# Editing a minibinder against ribonuclease VapC

The binder covered a mostly helical surface of the bacterial ribonuclease VapC. A hydrophobic patch of leucines and phenylalanines lay there, bordered by a proline-rich loop and a helix lined with acidic side chains. The binder was a 67-residue minibinder that met this surface mainly through its first helix.

Target sequence: MKTVVVDTSALVRLFVPDGPLPRGLKEAFESALRGDAVLLVPELGLAEFTQVLLKKEQVGYLKPSETDEIMDDFLELPLETVRHHHILTDSLALTRKYSLTVYDAIFLCLTSKKNAELITADEALLSAYKQLTAGLSPPA

Starting binder: SRRMRRKLKAQRRVVRTFIEMAKGEEDEEELQALLARLEELDAREAALIAAGGETEEDAEEEAEEAQ

Predicted starting complex, target first:
């Protein structure tokens, strides 16, 4: 059973494809549907996803009916939500080390603590992930 | 059930996103695999409809959500 953390930017790309799908997202989603993977999201990620859709609606990219439909479908995805209050201190340390927002650091911290793969469309978070894993294993 | 059909609807939406990406990349083998996946999801929904129709659980669930 493979564990995959999917950040908010990747989740948005499943519904609002304003750029390429992040590497590994399709495979992770299909694996989760087969029961071969667990897709983890910290609870704040659900609220963050909703806020991203609201911003896109406010700037006219989405009609309210489209936002509602996306939310209905998003809430039915095979995601496992996890609490994150217990990792906030470690996450704060990661913000300083990698120049991340607290939100991005929570995703990275969760990935590290669960020994998971991280899927993100955010280049800063992806770079931090690669640096962190290089300290544990040399990159190819 | 109606809950399972909602899950299948969400899965179909995500597969449609993958299909649009495969078209843009002109990856014909991937596109055909995704179209087959979409057909599989449609068949699962049809089987759920045929096996259950609308059940009393679905009707009670819908009524509770409407509150």
């Amino acid at each position: 059973m493979k564990t995959v953390v999917v950040d908010t930017s990747a989740l948005v790309r499943l519904f609002v494809p304003d750029g390429p799908l992040p590497r590994g997202l399709k495979e992770a989603f299909e694996s989760a549907l087969r029961g071969d993977a667990v897709l983890l999201v910290p609870e704040l990620g659900l609220a963050e996803f909703t806020q991203v859709l609201l911003k896109k609606e406010q700037v006219g990219y989405l009609k309210p009916s489209e936002t509602d439909e996306i939310m209905d479908d998003f809430l039915e995805l095979p995601l496992e939500t996890v609490r994150h209050h217990h990792i906030l201190t470690d996450s704060l340390a990661l913000t300083r080390k990698y120049s991340l927002t607290v939100y991005d650091a929570i995703f990275l911290c969760l990935t590290s603590k669960k020994n998971a793969e991280l899927i993100t469309a955010d280049e800063a978070l992806l770079s931090a992930y690669k640096q962190l894993t290089a300290g544990l294993s040399p990159p190819a | 059930s109606r809950r399972m059909r909602r899950k299948l609807k969400a899965q179909r939406r995500v597969v449609r996103t993958f299909i649009e990406m495969a078209k843009g990349e002109e990856d014909e083998e991937e596109l055909q695999a995704l179209l087959a996946r979409l057909e599989e999801l449609d068949a699962r929904e049809a089987a759920l409809i045929a096996a259950g129709g609308e059940t009393e659980e679905d009707a009670e669930e819908e009524a509770e959500e409407a509150q």

All structures and changes in binding were predicted by computation, and none was checked by experiment. Each mutant was made from and compared with the working design, meaning the best so far, which at first was the starting binder.

## F to D at position 18

The binder's F18, in the first helix, rested against the target's L14, L21, K26 and F29. Changing it to D made predicted binding far worse. The mutant could not be placed reliably on the target, probably because a small charged group had replaced a ring in hydrophobic surroundings.

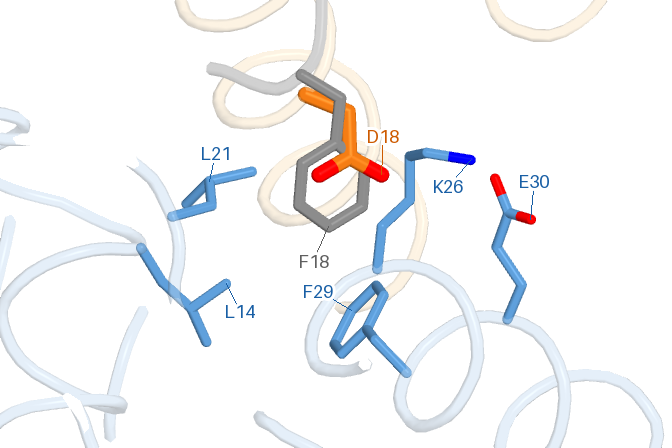
F to D at position 18, overlaid on the working design's pose, with the old side chain gray, the new one orange and target residues L14, L21, K26 and F29 blue. These views use one predicted model apiece and draw its polar contacts as dashes; the text counts only contacts that most of the models share.

## K to Y at position 7 and F to G at position 18

In the first helix, the binder's K7 only grazed target E76, while F18 covered the hydrophobic patch. In a word, the prediction for this pair was worse, and by a wide margin. No dependable pose emerged. Losing the whole side chain at position 18 was the likelier cause, though the edits were not separated.

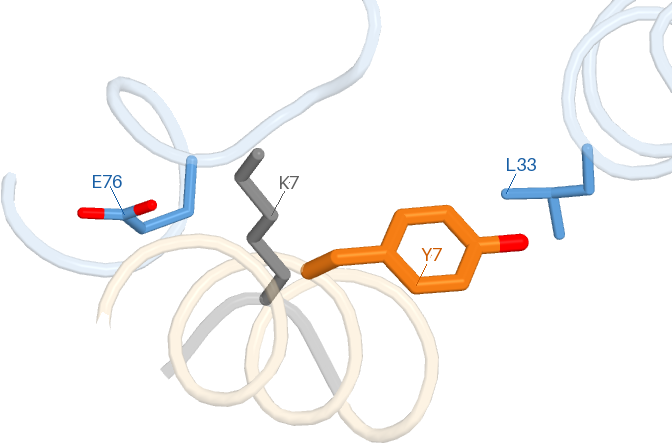
K to Y at position 7, overlaid on the working design's pose, with target L33 and E76.

## R to P at position 13

The binder's R13, midway along the first helix, lay against target F15, I70 and D73 and formed a salt bridge with D73. With proline there, modelled engagement of the target waned sharply, and the binder's placement became uncertain. Proline cannot form that bridge and, lacking a backbone amide hydrogen, may also have disrupted the helix.

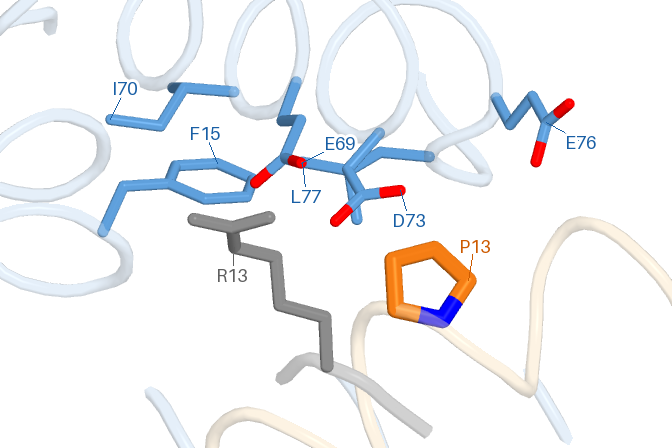
R to P at position 13, with target F15, E69, I70 and D73.

## K to H at position 7 and R to K at position 13

This mutant altered the binder's K7, which brushed target E76, and its R13, the partner of target D73. The computed outcome was a large loss of binding, with no trustworthy pose. Lysine kept the charge, so arginine's reach and flat guanidinium group may have mattered, but the histidine could also have contributed.

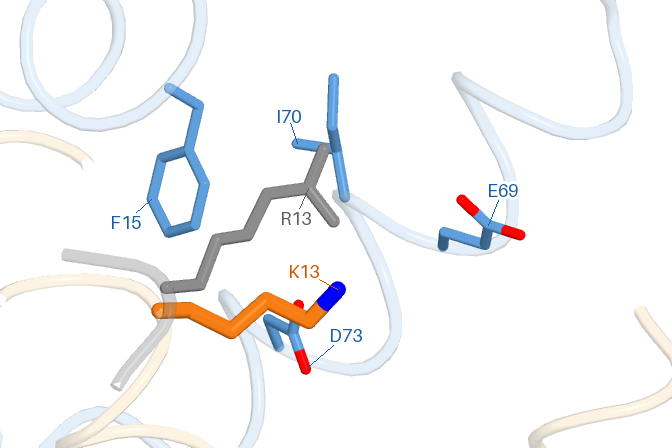
R to K at position 13, overlaid on the working design's pose, with target F15, E69, I70 and D73.

## R to I at position 3

Near the start of the first helix, the binder's R3 made only glancing contact with target E76. Isoleucine made predicted binding worse. It grazed E76 just as arginine had, so the contacts did not explain the loss. Weaker long-range attraction to the acidic helix was one possibility.

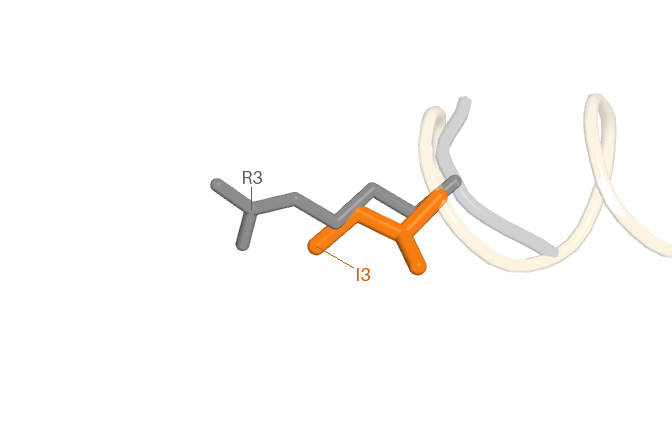
R to I at position 3, with no target residue near enough to be drawn.

## R to P at position 13 and F to S at position 18

The binder's R13 reached the target's acidic helix, and its F18 sat on the hydrophobic patch. Summed up briefly, the prediction was far worse. No clear binding arrangement was found, unsurprisingly, since the proline alone had already done similar damage.

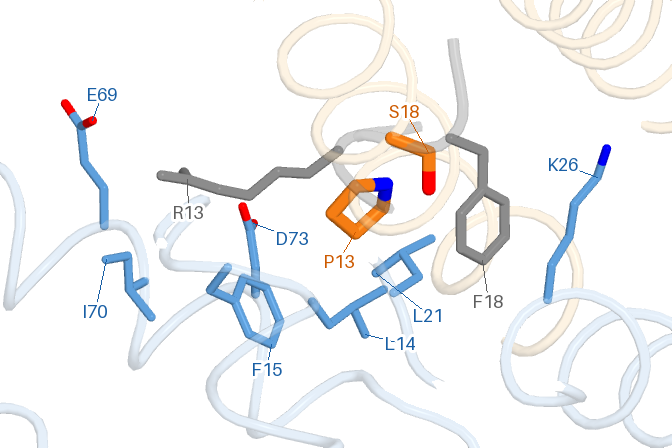
R to P at position 13 and F to S at position 18, with target L14, F15, L21, K26, I70 and D73.

## V to F at position 14

The binder's V14, in the first helix, nestled against target F29. Predicted engagement by the phenylalanine mutant fell steeply, and the complex could not be modelled with confidence. Both side chains are hydrophobic, so the likely problem was too little room for a ring.

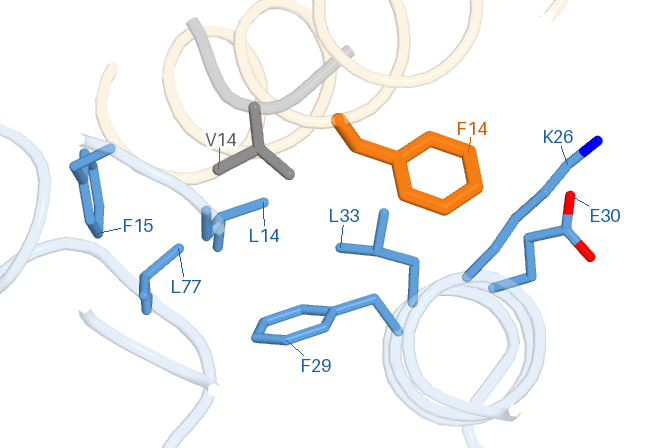
V to F at position 14, with target L14, F15, F29 and L33.

## V to L at position 14 and L to I at position 34

The binder's V14 touched target F29, while L34, in its second helix, skimmed target K26 and E30. The outcome was a large predicted loss of binding. The binder adopted a different pose, in which its new leucine only brushed target L14 and L21 and its I34 made no lasting contact. Crowding at position 14 would fit the phenylalanine result, although either edit could have been responsible.

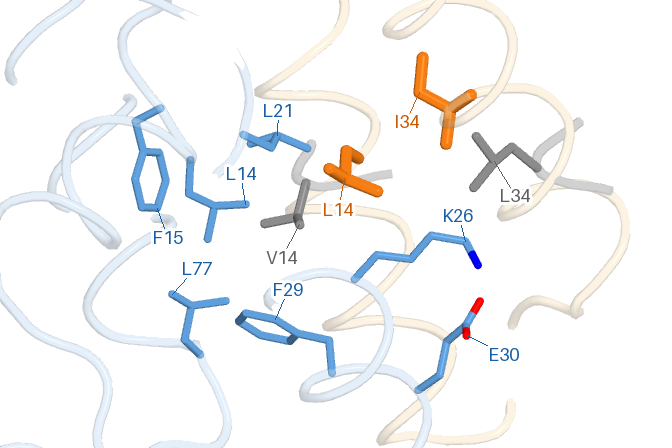
V to L at position 14 and L to I at position 34, with target L14, L21, K26, F29 and E30.

## K to E at position 7 and K to L at position 9

The binder's K7 lay at the fringe near target E76, and K9, also in the first helix, formed a salt bridge with target D73. Together the edits made computed binding far worse and left the pose unresolved. Removing positive charges while adding a negative one probably suited the acidic surface poorly.

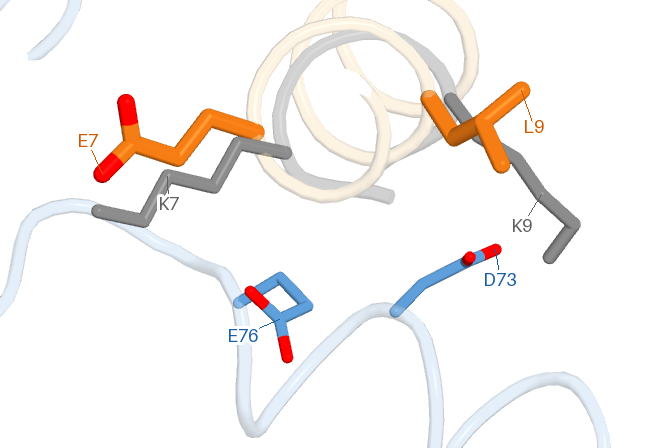
K to E at position 7 and K to L at position 9, with target D73 and E76.

## A to V at position 10 and E to D at position 30

The binder's A10, in the first helix, sat against target D73 and E76. Its E30, in the second, formed a salt bridge with target K26, close to the target's own E30. The predicted verdict was much worse, with no reliable placement. Valine may have crowded the acidic helix, or the shorter aspartate may have fallen short of K26.

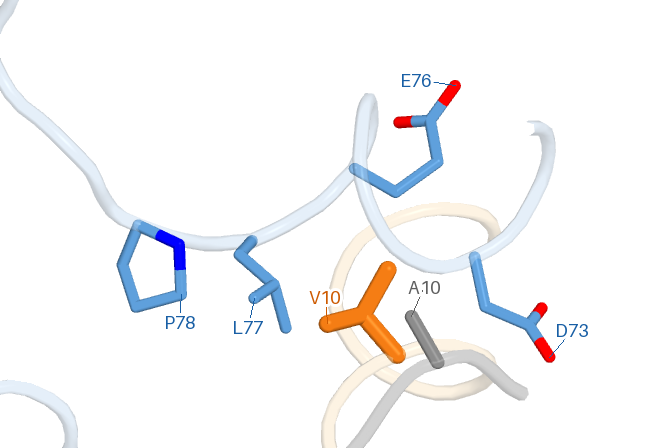
A to V at position 10, overlaid on the working design's pose, with target D73, E76, L77 and P78.

## R to Y at position 13 and T to E at position 17

The binder's R13 paired with target D73. One turn along, its T17 hydrogen-bonded to the backbone of target L14 and touched L14 and P17. Modelled engagement dropped heavily, and no convincing pose remained. Tyrosine lacks arginine's charge, and a charged glutamate cannot donate a hydrogen bond, so both edits plausibly hurt.

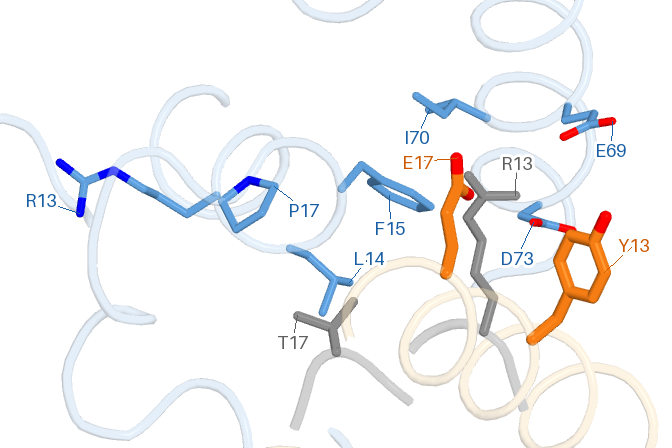
R to Y at position 13 and T to E at position 17, with target L14, F15, P17, I70 and D73.

## F to Y at position 18

This edit added a hydroxyl to the binder's ring that lay on target L14, L21, K26 and F29. The outcome was no real change in predicted binding, and the edit was not kept. Y18 retained only L21 and K26. Elsewhere, binder R13 gained a salt bridge with target E69, while binder A10 and E30 lost their packing against target E76 and K26, respectively. Gains and losses may have cancelled.

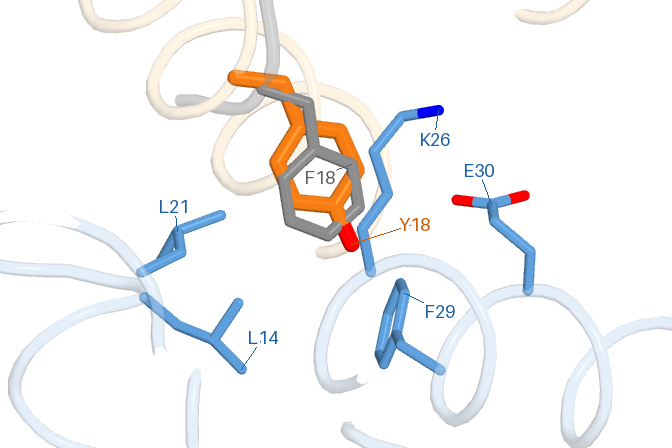
F to Y at position 18, with target L14, L21, K26 and F29.

## Q to E at position 11 and M to L at position 21

In the first helix, the binder's Q11 leaned on target L33, and its M21 on target P17 and L21. The pair made predicted binding far worse. E11 still touched L33, while the new leucine kept target L21 but lost P17. That modest change hardly explained so large a drop, and the added negative charge may have played a part.

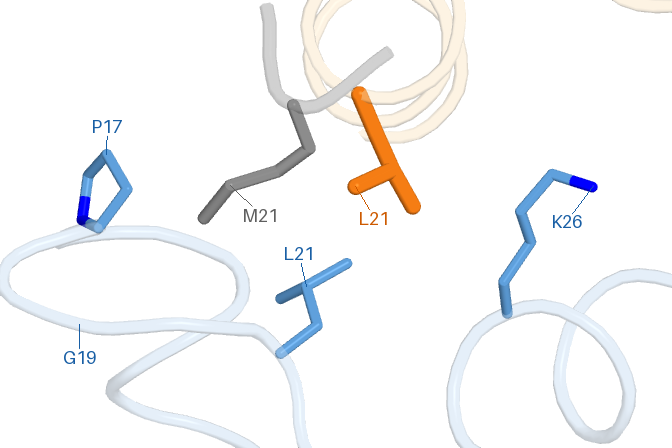
M to L at position 21, with target P17, G19, L21 and K26.

## A to F at position 10

The methyl group of the binder's A10 was tucked against target D73 and E76. In short, phenylalanine was predicted to be far worse. The mutant had no well-defined pose, which suggested that the helices approached too closely here to admit a bulky side chain.

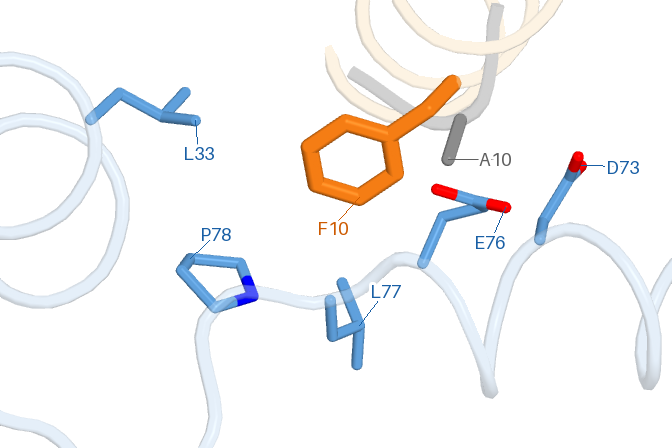
A to F at position 10, with target L33, D73, E76 and L77.

## R to M at position 13

The binder's R13 combined packing against target F15 and I70 with a salt bridge to D73. Computed engagement by the methionine mutant weakened greatly, and its position on the target was uncertain. Methionine is long and suits helices, so the missing charged tip was the likely cause.

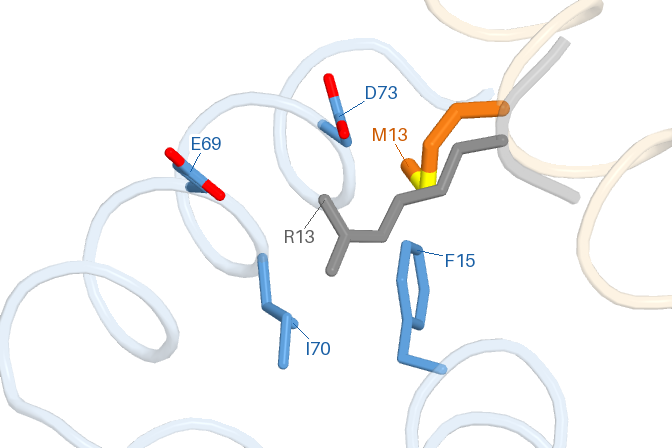
R to M at position 13, overlaid on the working design's pose, with target F15, E69, I70 and D73.

## R to E at position 6 and R to Y at position 13

The binder's R6 and R13 tied the first helix to target E76 and D73, respectively, through salt bridges. The predicted outcome was a severe loss of binding, without a credible pose. Neither replacement could form those bridges, and the glutamate probably repelled E76, though its own effect was not isolated.

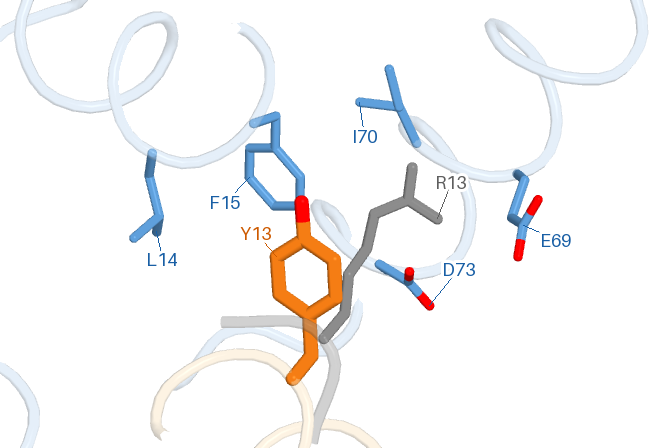
R to Y at position 13, with target L14, F15, E69, I70 and D73.

## T to N at position 17

The binder's T17 touched target L14 and P17 and hydrogen-bonded to the L14 backbone. Asparagine left predicted binding about the same and was not carried forward. N17 bonded to the backbone of target R13 and L14 and rested on F15, while the binder's R13 gained a salt bridge with target E69. Another small, neutral hydrogen-bond donor apparently served about as well.

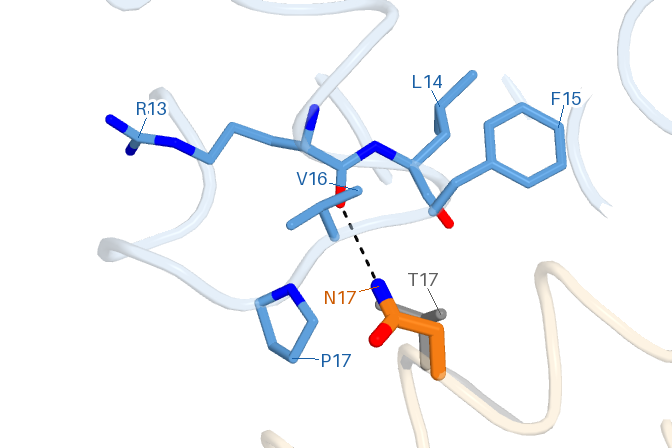
T to N at position 17, with target R13, L14, F15, V16 and P17.

## F to W at position 18

The binder's F18 spanned target L14, L21, K26 and F29. In a word, the prediction for tryptophan was better, and this mutant became the working design.

W18 touched the same residues. Binder T17 gained a hydrogen bond to the backbone of target F15, and binder R13 gained packing and a salt bridge with target E69. Binder A10 and E30 stopped packing against target E76 and K26, respectively. Since the E69 bridge had also appeared in the neutral mutants, the broader ring or the added hydrogen bond was the likelier source of the gain.

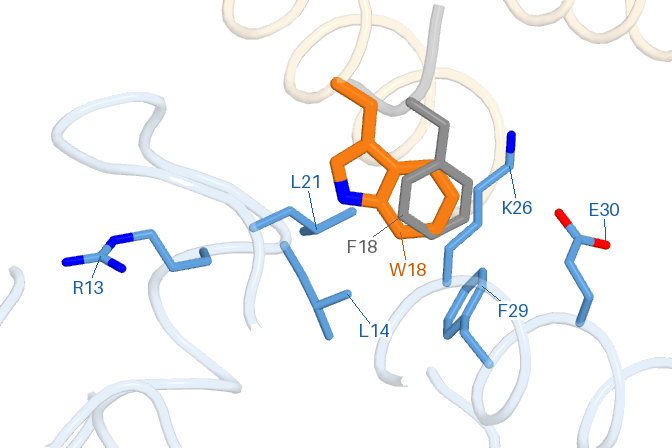
F to W at position 18, with target L14, L21, K26 and F29.

## K to R at position 9 and M to I at position 21

In the working design, now carrying W18, K9 formed a salt bridge with target D73, and M21 touched target R13, P17 and L21. Predicted engagement intensified, and both edits were kept.

R9 preserved the bridge and also packed against D73, whereas I21 rested on P17 alone. Arginine's broader tip may have fitted the aspartate better, and the less flexible isoleucine may have cost less to hold in place, but neither edit was tested separately.

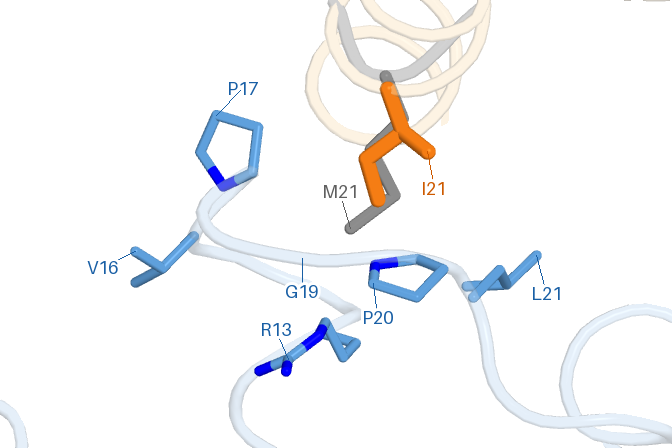
M to I at position 21, with target R13, V16, P17 and L21.

## The resulting design

The best design overall carried F to W at position 18, K to R at position 9 and M to I at position 21. It was predicted to bind far better than the starting binder, with a confidently modelled interface.

Final binder: SRRMRRKLRAQRRVVRTWIEIAKGEEDEEELQALLARLEELDAREAALIAAGGETEEDAEEEAEEAQ

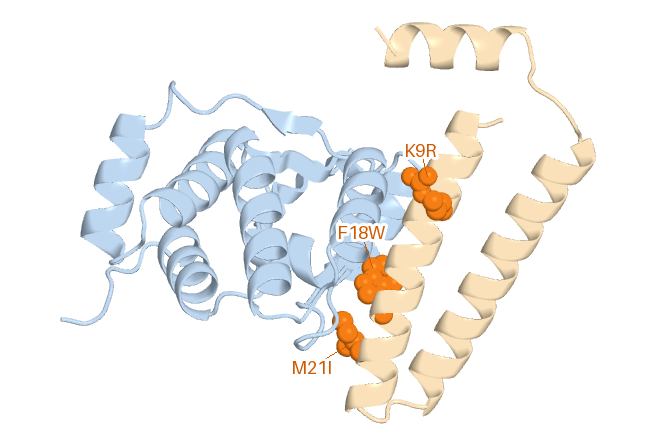
The whole final complex, with the target pale blue, the binder pale orange and the side chains that differ from the start as orange spheres.

## What this target wants from a binder

Along the target's acidic helix, the predictions favored positive side chains, with arginines at binder positions 6, 9 and 13 pairing with target E76, D73 and E69. The evidence was clearest at position 13, where even methionine fared badly. On the hydrophobic patch they favored a large aromatic ring at position 18, with tryptophan ahead of phenylalanine and tyrosine.

Between these anchors, they favored compact residues: alanine at position 10, valine at 14, and a neutral hydrogen-bond donor such as threonine or asparagine at 17. Around the edge of the final model, binder Q11 met target L33, binder E20 and I21 met target P17, and binder E30 and R37 formed salt bridges with target K26 and E30, respectively, though none of these was tested alone.

The predictions disfavored bulk at positions 10 and 14, a small or charged residue at 18, proline in the middle of the binding helix, and edits that made that helix less positive.